Side-chain replacements in a minibinder against a PKD domain-containing protein

The target was a PKD domain-containing protein, with this sequence: MTKDKPIINFNWKFGDDESETLTLDEKEVPEGFADSEFDLFIVPDGKDPVIHLTKGNGIALSDNNIKITCTRDRLANTKWKTASWALKITNTSNWRDTLCGGKITRYSYYPAERVEE

The starting minibinder had this sequence: SSSEEELTEEEARELARDLREFLRSKLEKMEEAMAEDPDIDPSRMYAVARFELGGGREYELGFNYLSAKRLLEALEAAA

Structure prediction before any mutation:
């Protein structure tokens, strides 16, 4: 049986700084978790560039919590409404695994007053 | 139906009990984290957890705090 990775979907708003928190069970924290490398890739549908978050640059660890922060600066001038994301962990033995992933959908609460000129 | 085998009522009750206990435990951990960091938005808090069904099958689950809380409430109401 192929094991599927957990799917977690985010709902973001255009123009906002975005922050999500992932909590792991103590039994599921890999050995060497704090010393592992973390890579979170956001792959937009369409032509906008991939957004890449790393530990200290969008990813912060606290005990069994992973805080993901994607600020306005990273999202500036992007037009995507949907993207796929995945969080990958590379342990100290250079073994990389996908912890979880899913979709991101972006919404607008404001009129698009700058759509045309 | 085309199912080869269906859960008995006893098996279904056991599964529901296990799921309730699992959700209570995970929600408690998430609530502890939010108490330690009041800036965490409950609607933006998720768990990645391993859930074991009877027979030793394991599932890796990702879930939102608010959705899990509503599911637990529904399971408790049905108990």
């Amino acid at each position: 049986m192929t094991k599927d990775k957990p799917i977690i979907n985010f709902n973001w708003k255009f123009g906002d700084d975005e922050s999500e928190t992932l909590t792991l069970d103590e039994k599921e924290v890999p050995e060497g978790f704090a010393d592992s490398e973390f890579d979170l890739f956001i792959v937009p549908d369409g032509k906008d560039p991939v957004i890449h978050l790393t530990k200290g640059n969008g990813i912060a660890l606290s005990d069994n919590n992973i805080k993901i922060t994607c600020t306005r600066d990273r999202l500036a001038n992007t037009k995507w409404k949907t993207a796929s994301w995945a969080l990958k962990i590379t342990n100290t033995s250079n073994w990389r695994d996908t912890l979880c992933g899913g979709k991101i959908t972006r919404y607008s609460y404001y009129p698009a007053e700058r759509v045309e000129e | 139906s085309s199912s080869e085998e269906e859960l008995t009522e006893e098996e279904a009750r056991e599964l529901a009990r296990d799921l309730r206990e699992f959700l209570r435990s995970k929600l408690e951990k998430m609530e502890e984290a939010m108490a330690e960091d009041p800036d965490i938005d409950p609607s933006r808090m998720y768990a990645v957890a391993r859930f074991e069904l009877g027979g030793g099958r394991e599932y890796e689950l990702g879930f939102n705090y608010l959705s899990a809380k509503r599911l637990l409430e529904a399971l408790e109401a049905a108990a």

Every structure and binding outcome described here was computed rather than measured.

Variant 1. With V48I, the binder was predicted to hold the target more avidly. Val48, in the binder's first strand, lay against target Pro6, Leu24 and Cys100 and shared a backbone hydrogen bond with Thr23. Isoleucine kept that bond and the contacts with Leu24 and Cys100, while engaging Ile8 in place of Pro6. Its extra carbon probably filled this hydrophobic patch better. The variant became the current lead.

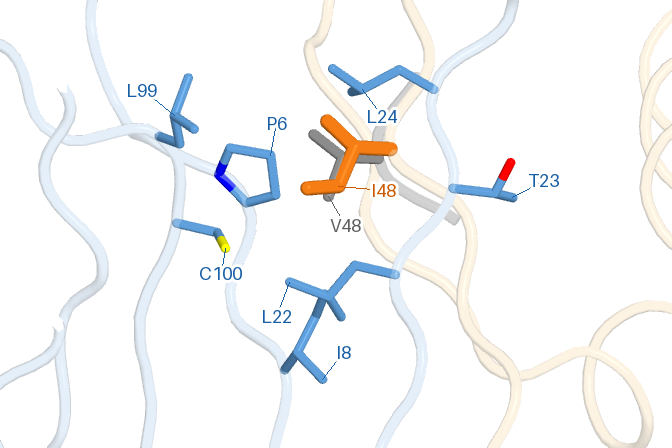
V48I near target Pro6, Ile8, Leu24 and Cys100, with the old side chain gray, the new one orange and target residues blue. Throughout, dashed lines are the polar contacts of just the one model drawn; the discussion ignores those that don't recur across predictions.

Variant 2. Making R44K and I48T together was predicted to compromise binding severely. Binder Arg44, in the loop before the first strand, had formed salt bridges with target Glu18 and Glu20 and a hydrogen bond to the Ser19 backbone. Lysine offers fewer hydrogen-bond donors, and threonine brings a hydroxyl to a hydrophobic site. No reliable complex emerged, and the pair alone could not show which replacement was responsible.

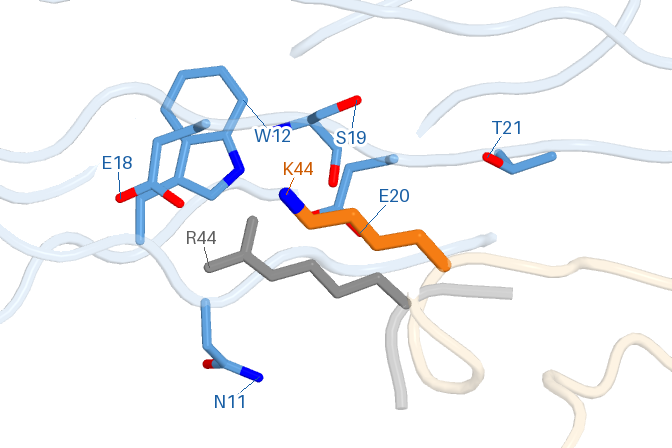
R44K, laid onto the earlier design's pose, near target Glu18, Ser19 and Glu20.

Variant 3. The A49R variant showed far poorer predicted binding. Ala49, in the binder's first strand, had only grazed target Glu28. Although arginine might seem a natural partner for glutamate, the variant could not be placed on the target with confidence. Its bulk may have been hard to accommodate.

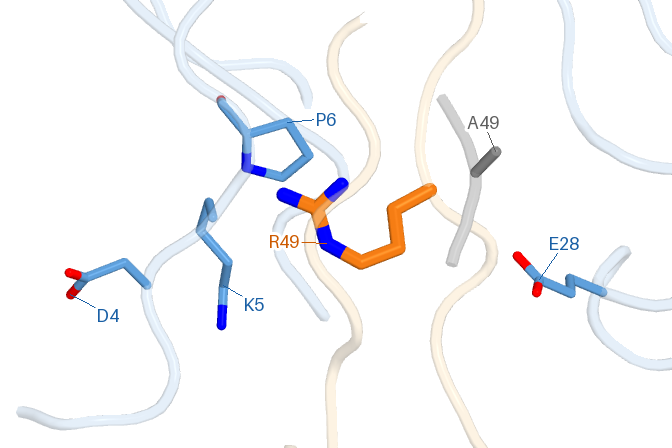
A49R near target Asp4, Lys5, Pro6 and Glu28.

Variant 4. For A47Y, the predicted outcome was a gain of affinity. Ala47, also in the binder's first strand, had scarcely reached target Thr23. Tyrosine rested against Thr23 and Asp25 and hydrogen-bonded to Asp25, suggesting that a long ring with a polar tip suited this surface. The replacement joined Ile48 in the current lead.

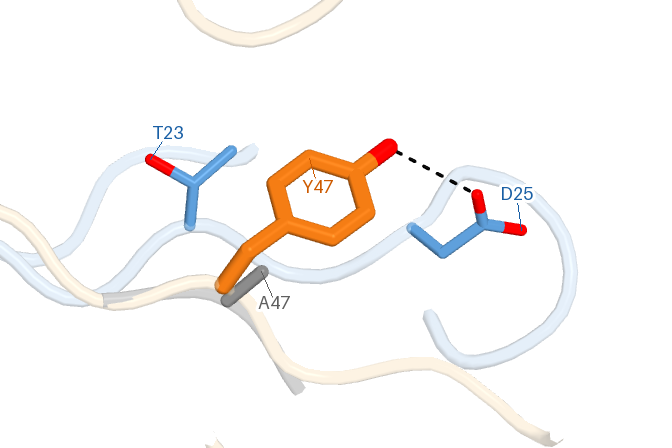
A47Y beside target Thr23 and Asp25.

Variant 5. The main point about G62T was that it weakened the modelled interaction. Gly62, in the binder's second strand, lay at the fringe of target Pro6, Ile7 and Ile8. Threonine made firmer contact with Pro6 and Ile8, but a side chain here may have crowded the approach to the target. Glycine was retained.

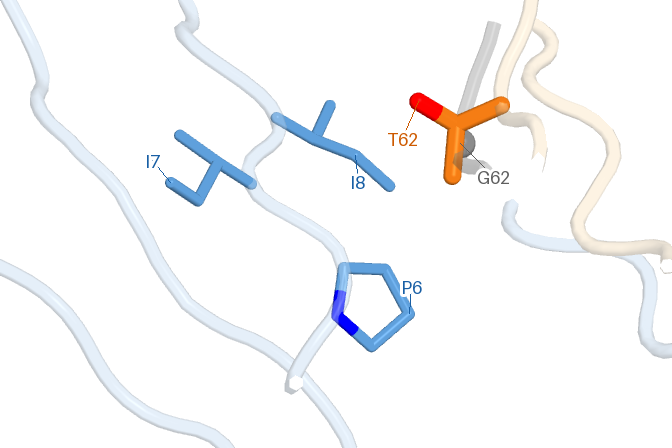
G62T beside target Pro6, Ile7 and Ile8.

Variant 6. When introduced into the current lead, L61F impaired predicted binding. Leucine and phenylalanine at this second-strand position both merely brushed target Pro6, so the contacts did not explain the loss. Leucine stayed.

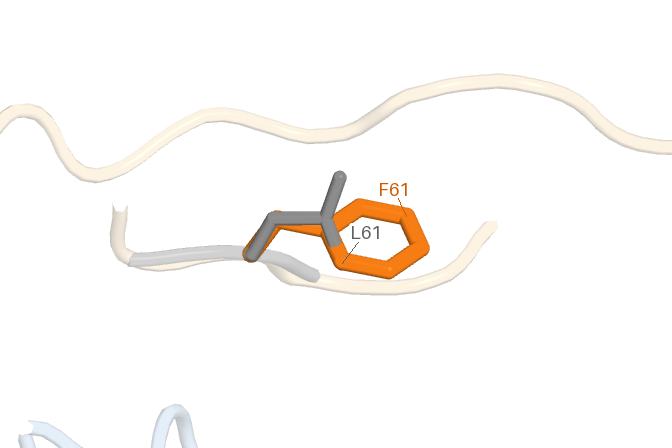
L61F, with no target residue close enough to be drawn.

Variant 7. With K26H and R50Y, the binder was expected to bind much less avidly. Lys26, in its first helix, had formed a salt bridge with target Asp25, and Arg50, in its first strand, another with Glu28. Histidine hardly reached Asp25, while tyrosine touched Glu28 without pairing with its charge. A new bridge from binder Glu60 to target Lys5 apparently could not compensate. Neither replacement was tested alone, and both were dropped.

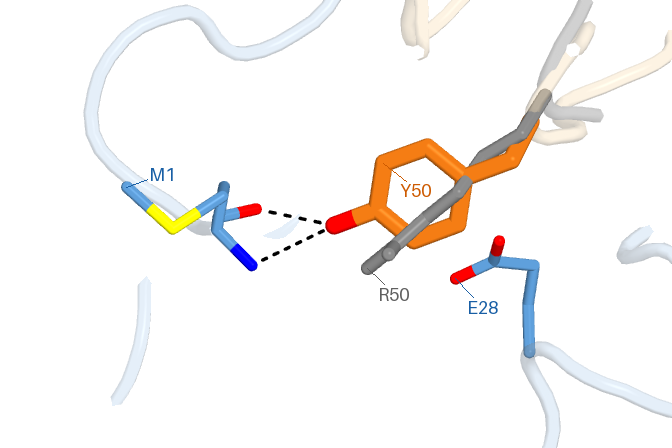
R50Y near target Met1 and Glu28.

Variant 8. Making Y46W left predicted binding essentially untouched. Tyr46, in the binder's first strand, nestled against target Ile8, Phe10 and Leu22, with backbone hydrogen bonds to Thr21 and Thr23. Tryptophan preserved all of these and added contact with Asn9 and a hydrogen bond to Glu20. Either aromatic ring seemed adequate for the patch, and the current lead kept tyrosine.

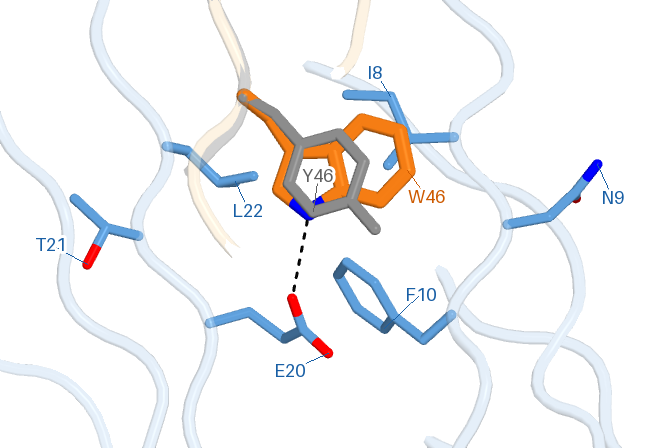
Y46W among target Ile8, Asn9, Phe10, Glu20 and Leu22.

Variant 9. The variant combining Y47F and G62R showed much poorer predicted binding. Phenylalanine, lacking the hydroxyl, lost the hydrogen bond to target Asp25 and only skimmed Thr23. The new arginine lay against target Ile7 and bonded to its backbone. The binder also shifted, separating its Arg44 from target Ser19 and the Glu20 salt bridge, and loosening its Arg50 from target Glu28. Either replacement could have contributed, and neither was kept.

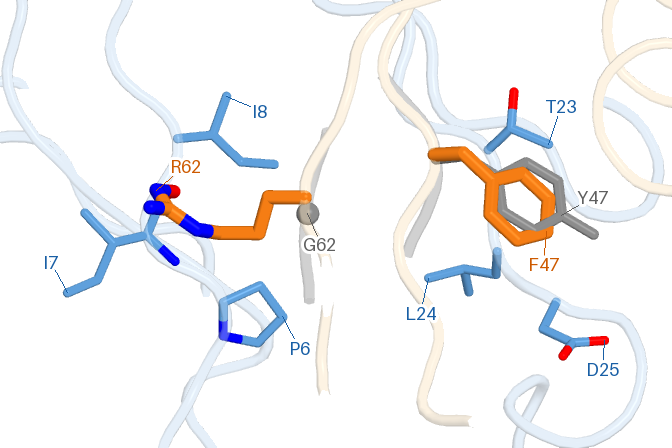
Y47F and G62R, with target Ile7, Thr23 and Asp25 nearby.

Variant 10. For Y47V, the predicted outcome was a large loss of affinity. Valine still met target Thr23 but gave up both the contact and the hydrogen bond with Asp25. Binder Lys26 gained contact with Asp25, and binder Lys29 a salt bridge with target Glu26, without rescuing the result. This reinforced the inference that tyrosine's reach and hydroxyl mattered.

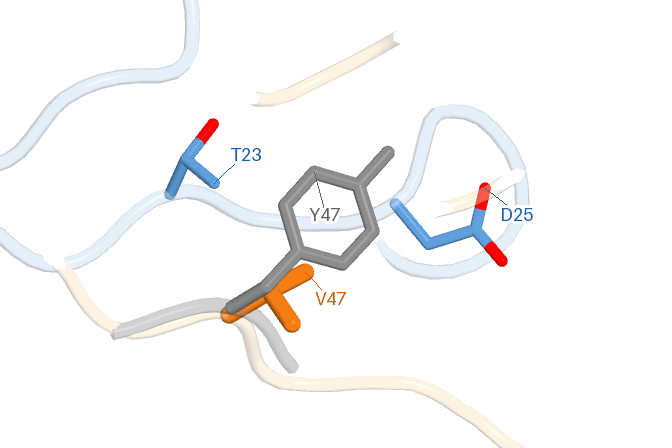
Y47V beside target Thr23 and Asp25.

Variant 11. The main point about I48M was that it greatly weakened the modelled interaction. In the current lead, Ile48 touched target Pro6, Ile8, Leu24 and Cys100, with backbone hydrogen bonds to Thr23 and Asp25. Methionine kept all of these and reached Leu22 as well, so lost contacts were not the explanation. A flexible, unbranched chain may have supported the strand less well than isoleucine, which was retained.

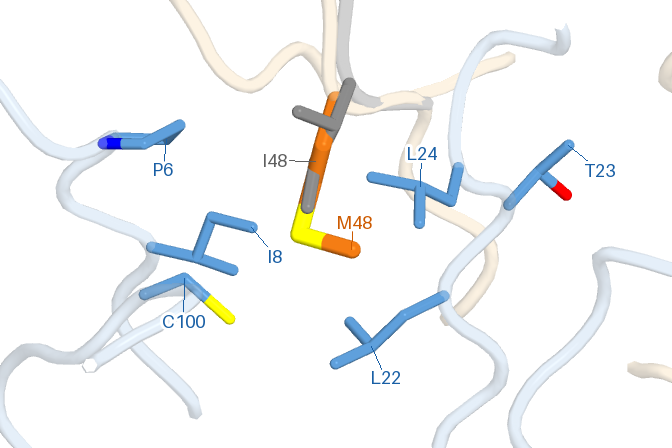
I48M among target Pro6, Ile8, Leu22, Leu24 and Cys100.

Variant 12. When introduced alone, R44L severely impaired predicted binding, and no dependable binding arrangement was found. Leucine could supply neither arginine's salt bridges to target Glu18 and Glu20 nor its side-chain hydrogen bond to the Ser19 backbone. This acidic stretch appeared to need a long, positively charged partner, and arginine stayed.

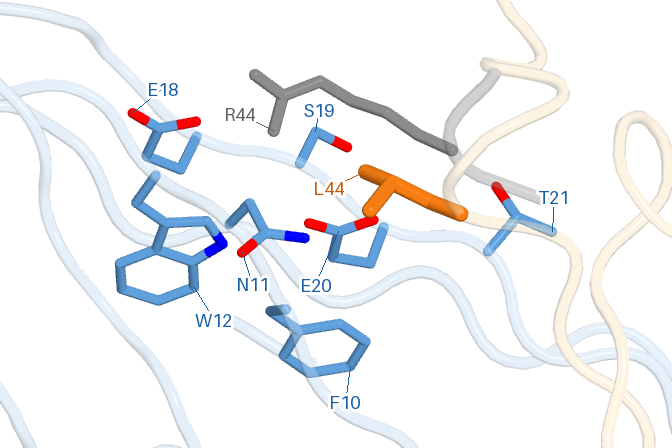
R44L, laid onto the earlier design's pose, near target Glu18, Ser19 and Glu20.

Variant 13. With I48T alone, the binder was expected to bind far less avidly, and its position on the target became uncertain. Threonine is branched like valine and isoleucine, but its hydroxyl probably suited the hydrophobic patch around target Ile8 and Leu24 poorly. This replacement could thus have accounted for the loss in variant 2, leaving the effect of R44K unknown.

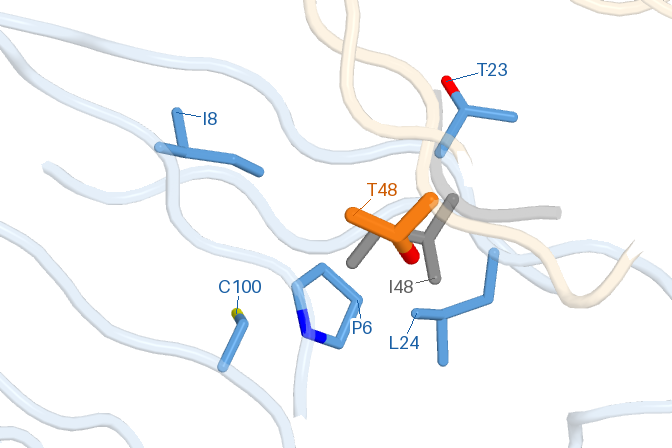
I48T near target Pro6, Ile8, Leu24 and Cys100.

Variant 14. Making Y46W and Y59F together left predicted binding about where it was. Tryptophan again added contact with target Asn9 and a hydrogen bond to Glu20, while position 59, in the binder's second strand, made no lasting target contact with either ring. Binder Met45 lost its contact with target Thr21. The current lead was unchanged.

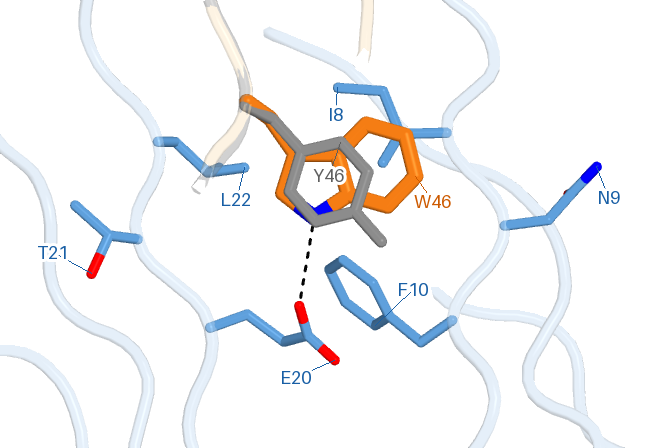
Y46W among target Ile8, Asn9, Phe10, Glu20 and Leu22.

Variant 15. The variant combining A33I and M45H showed better predicted binding. Ala33, in the binder's first helix, had only grazed target Asn65, whereas isoleucine settled against Thr23. In the first strand, histidine kept methionine's contact with target Thr21 and added a hydrogen bond to Thr23. Threonine offers both a methyl group and a hydroxyl, so either replacement could have helped. Both entered the current lead.

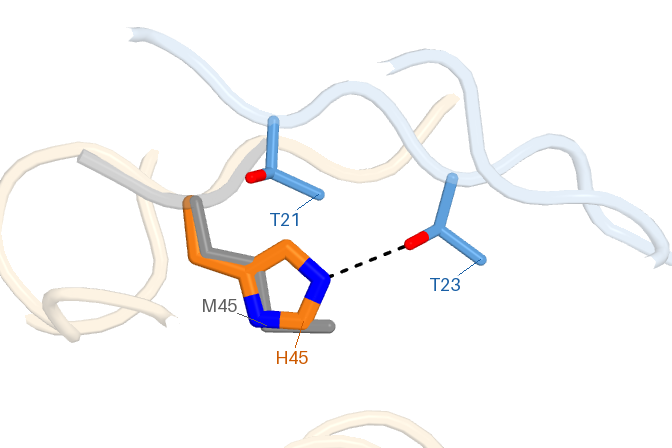
M45H beside target Thr21 and Thr23.

Variant 16. For D39E, the predicted outcome was no real change in affinity. Both acids at this binder loop position stayed at the margin of target Lys67, and the longer side chain formed no salt bridge. Aspartate was retained.

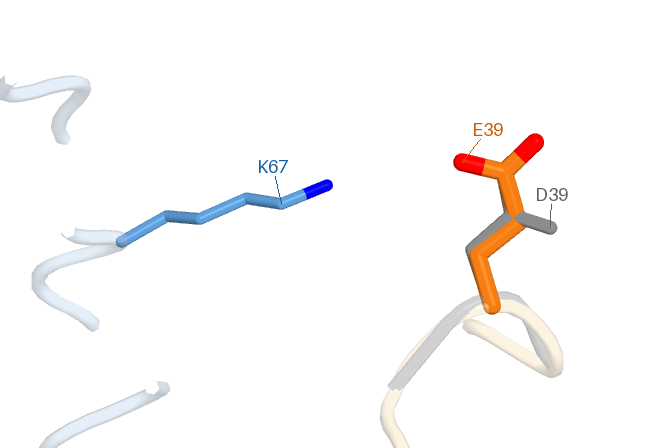
D39E near target Lys67.

The best design overall was variant 15, carrying A33I, M45H, A47Y and I48. Its interface was modelled with confidence, and its predicted binding far exceeded that of the starting design, from which it inherited all but those residues, the isoleucine having come from V48I.

Its sequence was: SSSEEELTEEEARELARDLREFLRSKLEKMEEIMAEDPDIDPSRHYYIARFELGGGREYELGFNYLSAKRLLEALEAAA

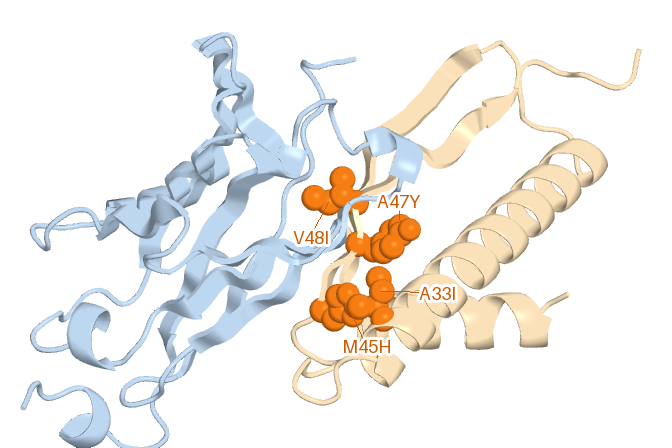
The whole final complex, with the target pale blue, the binder pale orange and side chains that differ from the start shown as orange spheres.

Against this target, the predictions favored a binder strand paired through backbone hydrogen bonds with target Thr21, Thr23 and Asp25. On one face, binder position 46 accepted tyrosine or tryptophan against target Ile8, Phe10 and Leu22, while position 48 did best with a branched hydrophobic residue, isoleucine, against Pro6, Ile8, Leu24 and Cys100. On the other face, binder Tyr47 reached target Asp25, and binder Ile33 and His45, favored as a pair, covered target Thr23. Positive charges completed the modelled interface: binder Arg44 met target Glu18 and Glu20, Lys26 and Lys29 met Asp25, and Arg50 met Glu28.

The predictions disfavored leucine at binder position 44, valine at 47, threonine or methionine at 48, arginine at 49, phenylalanine at 61 and joint removal of the charges at 26 and 50. Glycine remained the best choice tried at 62. Additional contacts alone did not ensure better predicted binding, as the replacements at 46, 48 and 62 showed.